Editing a nanobody against a Ligilactobacillus agilis helix-turn-helix protein

The surface this nanobody covers is a patch of helices and adjoining loops, where tyrosines and aliphatic side chains lie among charged residues. It belongs to the HTH cro/C1-type domain-containing protein of Ligilactobacillus agilis. All structures and outcomes here are model-based predictions, untested by experiment.

Target sequence: MFDSKNRVRELRLNYKMTQDDLANILNVKRNQVSRIETGQRALTLENMWVLADYFHVSIDYLVGRDDYI

Starting nanobody: QVQLVETGGGLVQAGGSLRLSCATSGFLESPNVMGWYRQAPGKERELVASIINGRYLLYADSVKGRFTISRDNAKNTISLEMNSLKPDDTAVYYCNIFDPRDPGDDNWGQGTQVTVSS

Numbering is sequential along each chain, not by an antibody scheme. At the start, the binder's Val33 (CDR1), Ile52 and Asn53 (CDR2), and Phe98 and Pro100 (CDR3) gather around target Tyr15. Binder Arg55 and Asp106 form salt bridges with target Asp53 and Lys16, respectively. Each round edits the best binder so far, called the template.

Round 1 tries p.Leu58Lys/p.Arg101Tyr, which, judged against the starting template, confers improved predicted binding. In CDR2, Leu58 merely rests against target Asp21, whereas lysine keeps that contact and adds a salt bridge. In CDR3, Arg101 touches only target Ile69. Tyrosine also lies against target Leu11, Tyr15 and Val57, and hydrogen-bonds to Tyr15 and the Phe55 backbone. A ring tipped with a hydroxyl plausibly suits this largely nonpolar patch, though either edit could supply the gain. Elsewhere, binder Pro100 picks up target Asn14, while binder Pro103 loses its contacts and Ser30 its hydrogen bond to target His56. Both edits enter the template.

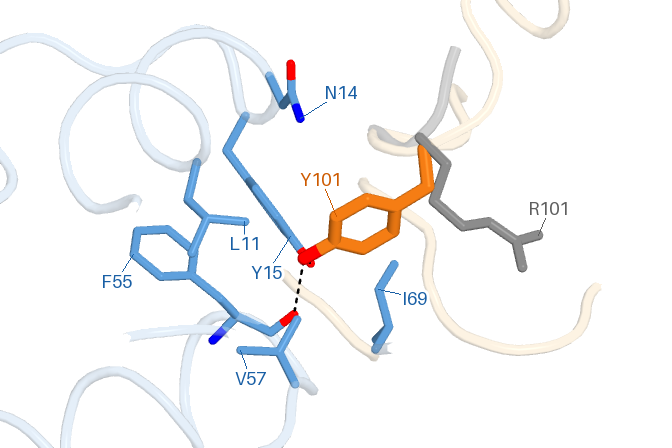
The p.Arg101Tyr edit, with the old side chain in gray, the new one in orange, and target residues including Leu11, Tyr15, Phe55, Val57 and Ile69 in blue. In every panel, a dashed line is a polar contact in that particular model; the text follows the consensus of the predictions, so the two can differ.

In round 2, p.Phe98Tyr/p.Pro100Asn is predicted to reduce affinity sharply compared with the template. Phe98 sits against target Tyr15 and Lys16, and Pro100 against target Asn14 and Tyr15. The variant cannot be placed reliably, so its contacts are unknown. Added polarity or a looser CDR3 may be responsible, and the template stands.

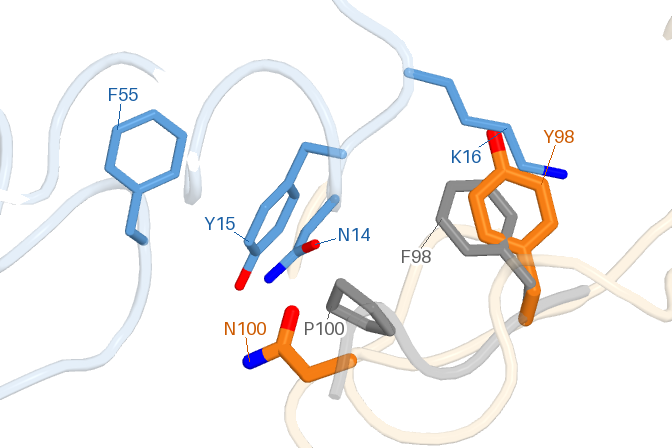
The p.Phe98Tyr/p.Pro100Asn variant laid onto the template's pose, beside target Asn14, Tyr15 and Lys16.

Relative to the template, round 3's p.Tyr56Val/p.Pro100Val seems in the model to strongly disfavor complex formation. Binder Tyr56 in CDR2 leans on target Asp53 and Tyr54 and hydrogen-bonds to that aspartate. No dependable arrangement emerges for the variant. Valine offers neither tyrosine's hydroxyl and reach nor proline's backbone constraint, and either loss could matter. Both edits are dropped.

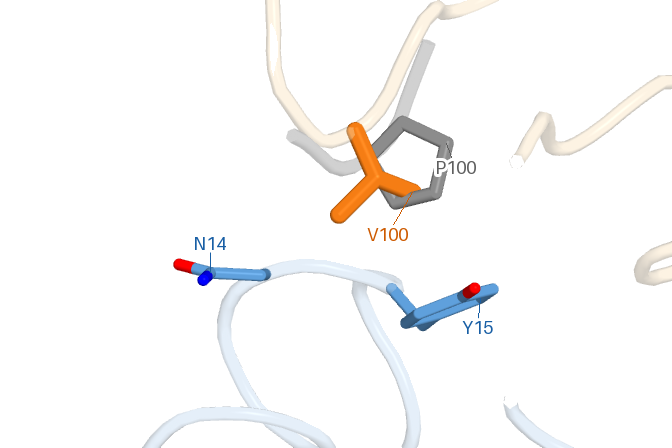
The p.Pro100Val edit beside target Asn14 and Tyr15.

Swapping in p.Asn53Gln/p.Phe98Trp in round 4 is expected to leave a much weaker binder. Binder Asn53 fits against target Tyr15 and His56, hydrogen-bonding to Tyr15 and the Tyr54 backbone. Both edits keep the general chemistry but add size, which may crowd the area around target Tyr15, although the variant's placement is too uncertain to show it. Neither is kept.

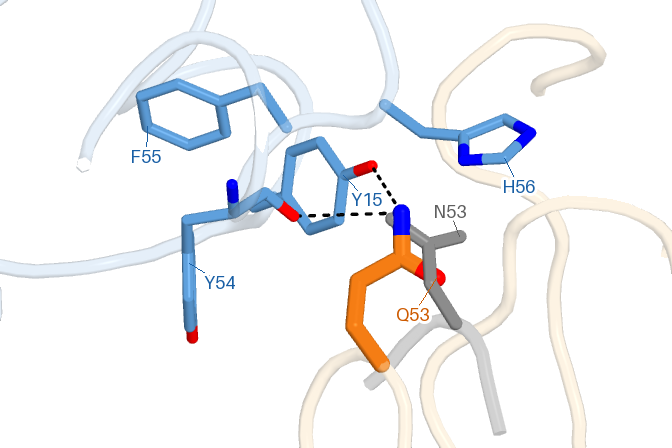
The p.Asn53Gln edit among target Tyr15, Tyr54, Phe55 and His56.

In round 5, p.Lys58Ala/p.Tyr101Pro may, by prediction, render the nanobody far less potent at binding. The model finds no convincing complex. Alanine cannot make the salt bridge to target Asp21, and proline lacks the aromatic ring and hydroxyl that engage target Tyr15 and its neighbors, so both may contribute. The template is unchanged.

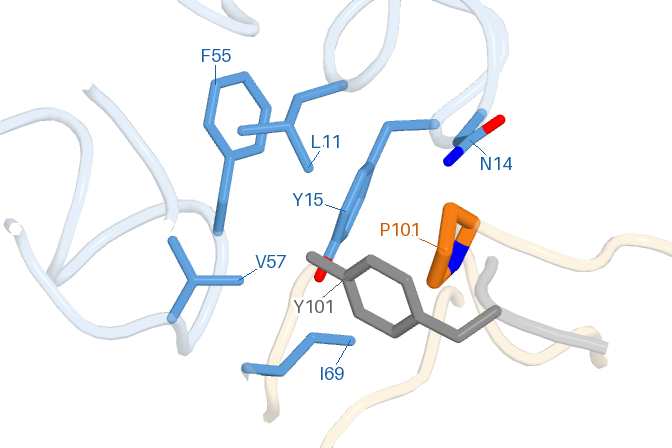
The p.Tyr101Pro edit laid onto the template's pose, near target Leu11, Tyr15, Val57 and Ile69.

Judged against the template, p.Val33Thr/p.Phe98His in round 6 confers greatly diminished predicted binding. Val33 and Phe98 both present nonpolar surfaces to target Tyr15. Their replacements are roughly similar in shape but more polar, and may be costlier to shield from water. No trustworthy structure is available to check this, and the pair is set aside.

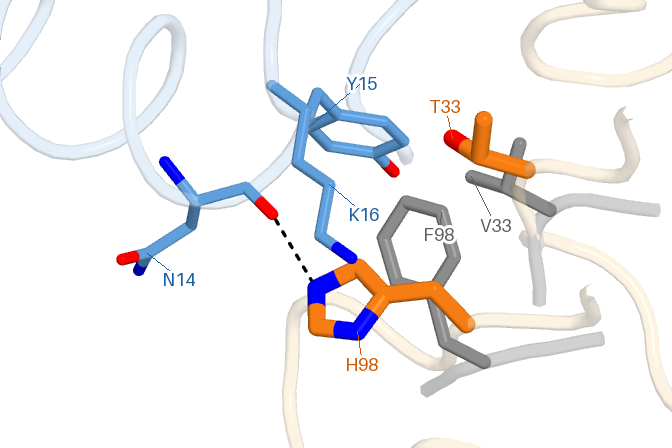
The p.Val33Thr/p.Phe98His edits near target Asn14, Tyr15 and Lys16.

Round 7 brings p.Tyr56His/p.Pro100Thr, predicted to reduce affinity greatly. The variant's position on the target is unresolved. The shorter histidine may not reach target Asp53 as tyrosine does, and threonine frees a backbone that proline restrains beside target Tyr15. Neither edit carries forward.

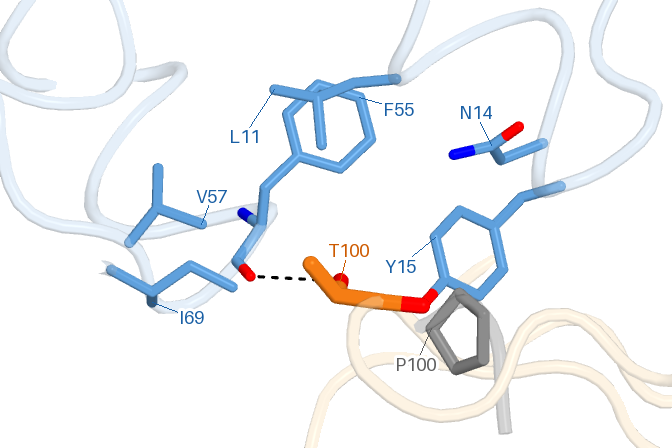
The p.Pro100Thr edit with target residues including Leu11, Asn14 and Tyr15.

In round 8, p.Ser30Asp/p.Asn53Arg seems to strongly disfavor the modelled complex relative to the template. Ser30 in CDR1 only grazes target His56, and aspartate makes no lasting contact. Binder Arg53 hydrogen-bonds to target His56 and the backbone of target Asp53 and Tyr54, but gives up asparagine's packing and hydrogen bond with target Tyr15. The new bonds may not repay that loss, though the aspartate could also cost something. The template stays.

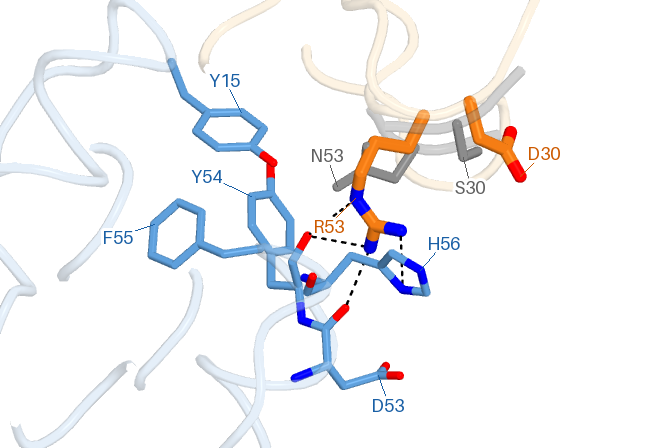
The p.Ser30Asp/p.Asn53Arg edits near target Tyr15, Asp53, Tyr54 and His56.

Swapping in p.Ser30Tyr/p.Arg55Lys in round 9 is expected to leave a stronger binder. Tyr30, like serine, only brushes target His56, and Lys55 in CDR2 keeps arginine's salt bridge to target Asp53. Binder Pro31 now settles against target His56, while Lys58 loses its packing against target Asp21 but retains the salt bridge. A small shift in CDR1 may help, but the contacts do not clearly explain the gain. Both edits join the template.

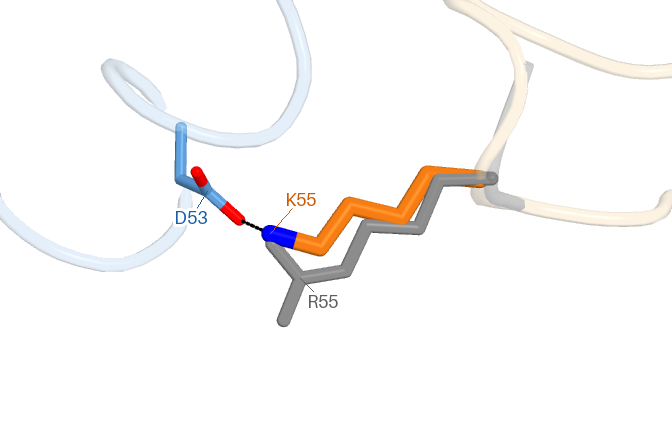
The p.Arg55Lys edit beside target Asp53.

In round 10, p.Asn53Leu/p.Phe98Glu may render the nanobody far less potent than the new template in computed binding. It has no well-defined bound position. Leucine is close to asparagine in size but cannot make its side-chain hydrogen bonds. Glutamate might seem a partner for target Lys16, yet it puts a charge where a ring covers target Tyr15. Both edits are discarded.

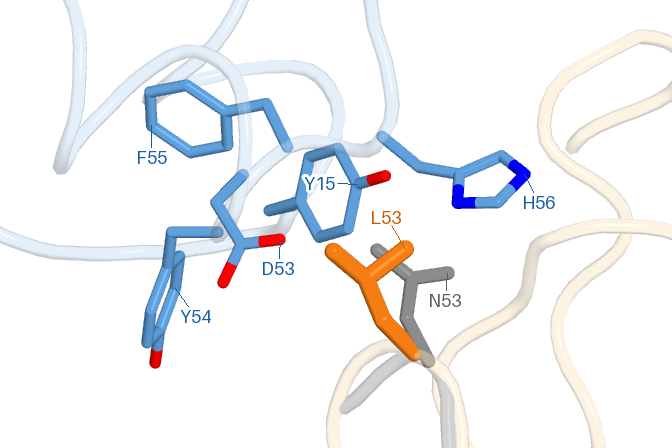
The p.Asn53Leu edit laid onto the template's pose, near target Tyr15, Tyr54 and His56.

Judged against the template, round 11's p.Lys58Leu/p.Phe98His confers much diminished predicted binding. Leu58 touches target Met17 and Asp21 but forms no salt bridge. His98 stays against target Lys16 and hydrogen-bonds to the target's Asn14 backbone, but leaves Tyr15. Binder Pro31 also parts from target His56. The lost charge pairing and ring contact probably outweigh the additions, and the template holds.

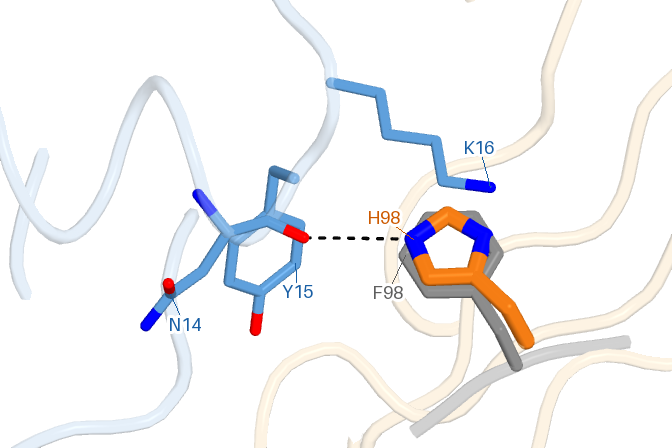
The p.Phe98His edit beside target Asn14, Tyr15 and Lys16.

In round 12, p.Asn53Arg/p.Tyr101Phe is predicted to reduce affinity steeply. Arg53 does lie against target Tyr15 here, but without a hydrogen bond to it. Phe101 still meets target Leu11, Tyr15 and Val57, yet loses Ile69 and the hydroxyl's bonds to Tyr15 and the Phe55 backbone. Binder Lys58 regains packing with target Asp21 and the Pro100 backbone bonds to target Asn14, while Pro31 loses its contact. The result suggests that hydrogen bonds around target Tyr15 matter beyond packing alone. Neither edit is retained.

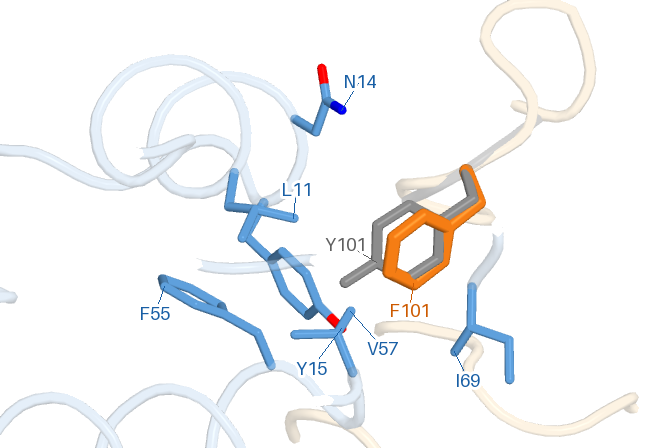
The p.Tyr101Phe edit among target Leu11, Tyr15, Phe55, Val57 and Ile69.

Relative to the template, p.Tyr56Leu/p.Pro100Tyr in round 13 seems to heavily disfavor predicted complex formation. No reliable binding mode appears. Leucine cannot hydrogen-bond to target Asp53 as tyrosine does, and a tyrosine at binder position 100 replaces a compact, constraining residue with a bulky one. Either could unsettle the interface, and both are left behind.

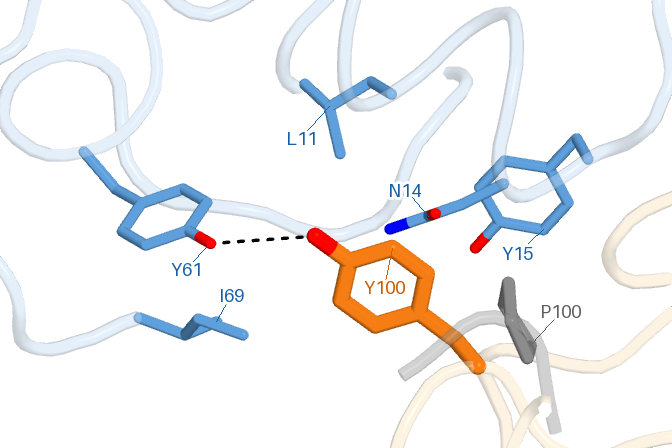
The p.Pro100Tyr edit near target Leu11, Asn14, Tyr15, Tyr61 and Ile69.

Swapping in p.Asn53Gly/p.Tyr101Arg in round 14 is expected to leave a far weaker binder. The variant cannot be positioned with confidence. Glycine removes the side chain at binder position 53, and arginine restores a residue that initially reaches only target Ile69. Losing Asn53 and Tyr101 together likely deprives target Tyr15 of its hydrogen-bond partners. The template remains.

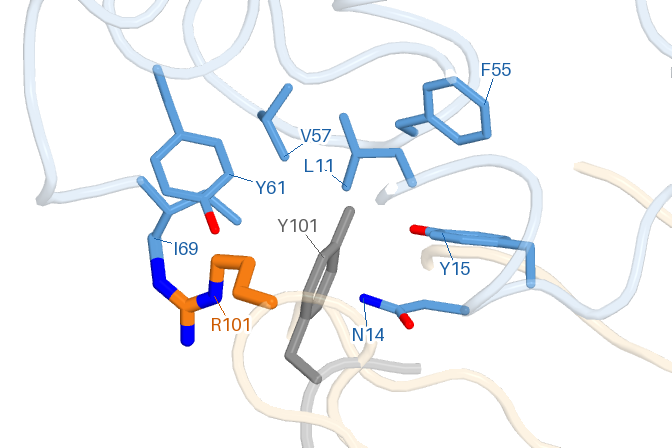
The p.Tyr101Arg edit near target Leu11, Tyr15, Val57, Tyr61 and Ile69.

In round 15, p.Pro31His/p.Phe98Trp may, as modelled, render the nanobody much less potent at binding. His31 gives up proline's contact with target His56 and finds no stable substitute. Trp98 keeps target Tyr15 and Lys16 and adds Asn14, so wider contact at one site does not guarantee a better design. The cost may lie in losing the proline or accommodating the larger ring. Neither edit is adopted.

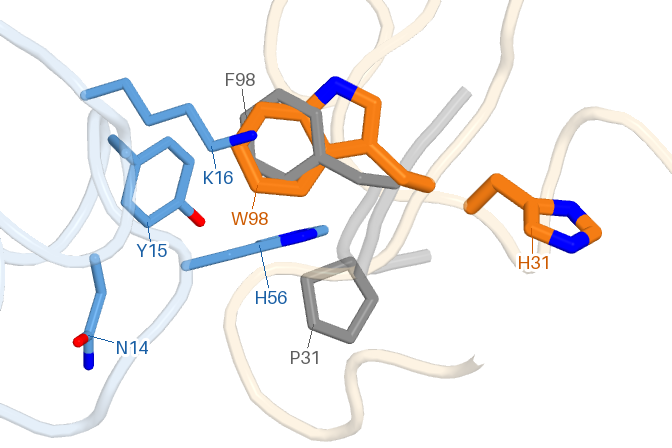
The p.Pro31His/p.Phe98Trp edits with target Asn14, Tyr15, Lys16 and His56.

Judged against the template, p.Lys58Arg/p.Tyr101Trp in round 16 confers diminished predicted binding, though less severely than the other setbacks. Arg58 preserves the salt bridge to target Asp21. Trp101 lies against target Leu11, Tyr61 and Ile69, but loses Tyr15, Val57 and tyrosine's hydrogen bonds. Keeping a positive charge and an aromatic ring may soften the loss. The template is kept.

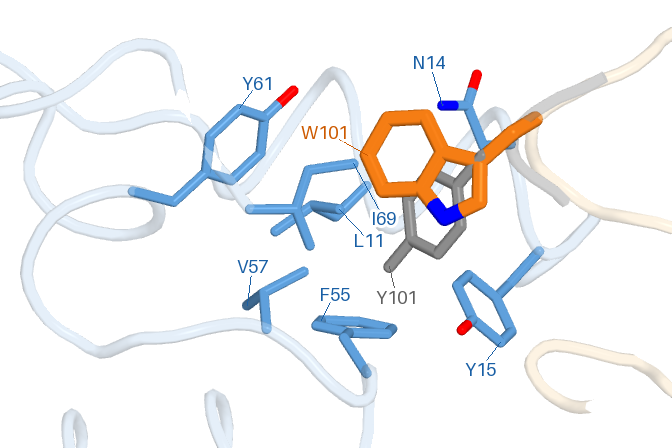
The p.Tyr101Trp edit among target Leu11, Tyr15, Val57, Tyr61 and Ile69.

The best design overall comes from round 9 and carries p.Ser30Tyr/p.Arg55Lys/p.Leu58Lys/p.Arg101Tyr. Its predicted binding is far better than that of the starting nanobody, and its interface is modelled with moderate confidence.

Final nanobody: QVQLVETGGGLVQAGGSLRLSCATSGFLEYPNVMGWYRQAPGKERELVASIINGKYLKYADSVKGRFTISRDNAKNTISLEMNSLKPDDTAVYYCNIFDPYDPGDDNWGQGTQVTVSS

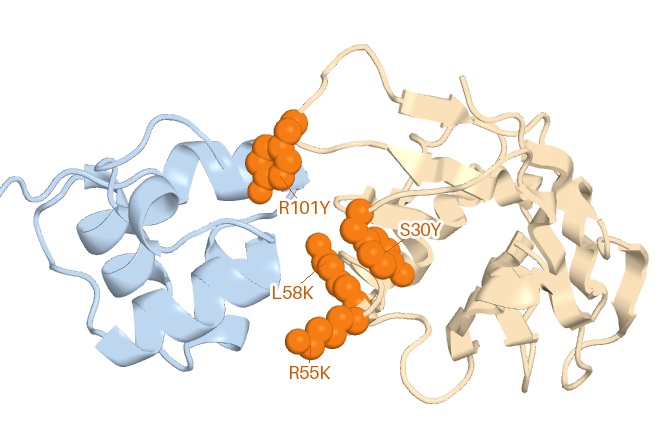
The whole final complex, with the target in pale blue, the binder in pale orange, and side chains that differ from the start as orange spheres.

The predictions favor a binder that closely surrounds target Tyr15, although edits always come in pairs, so each positional preference is an inference. Binder Val33, Ile52, Phe98 and Pro100 supply the nonpolar surface. Asn53 and Tyr101 add hydrogen bonds to that tyrosine and to the target backbone, and Tyr101 also covers target Leu11, Val57 and Ile69.

Around this center, the favored binder keeps Pro31 against target His56 and Tyr56 against target Asp53 and Tyr54. It also matches charges, with Lys55, Lys58 and Asp106 facing target Asp53, Asp21 and Lys16, respectively. The predictions argue against larger or more polar residues at binder position 98, against replacing Asn53, Tyr56 or Pro100, and against giving up either the ring or the hydroxyl of Tyr101.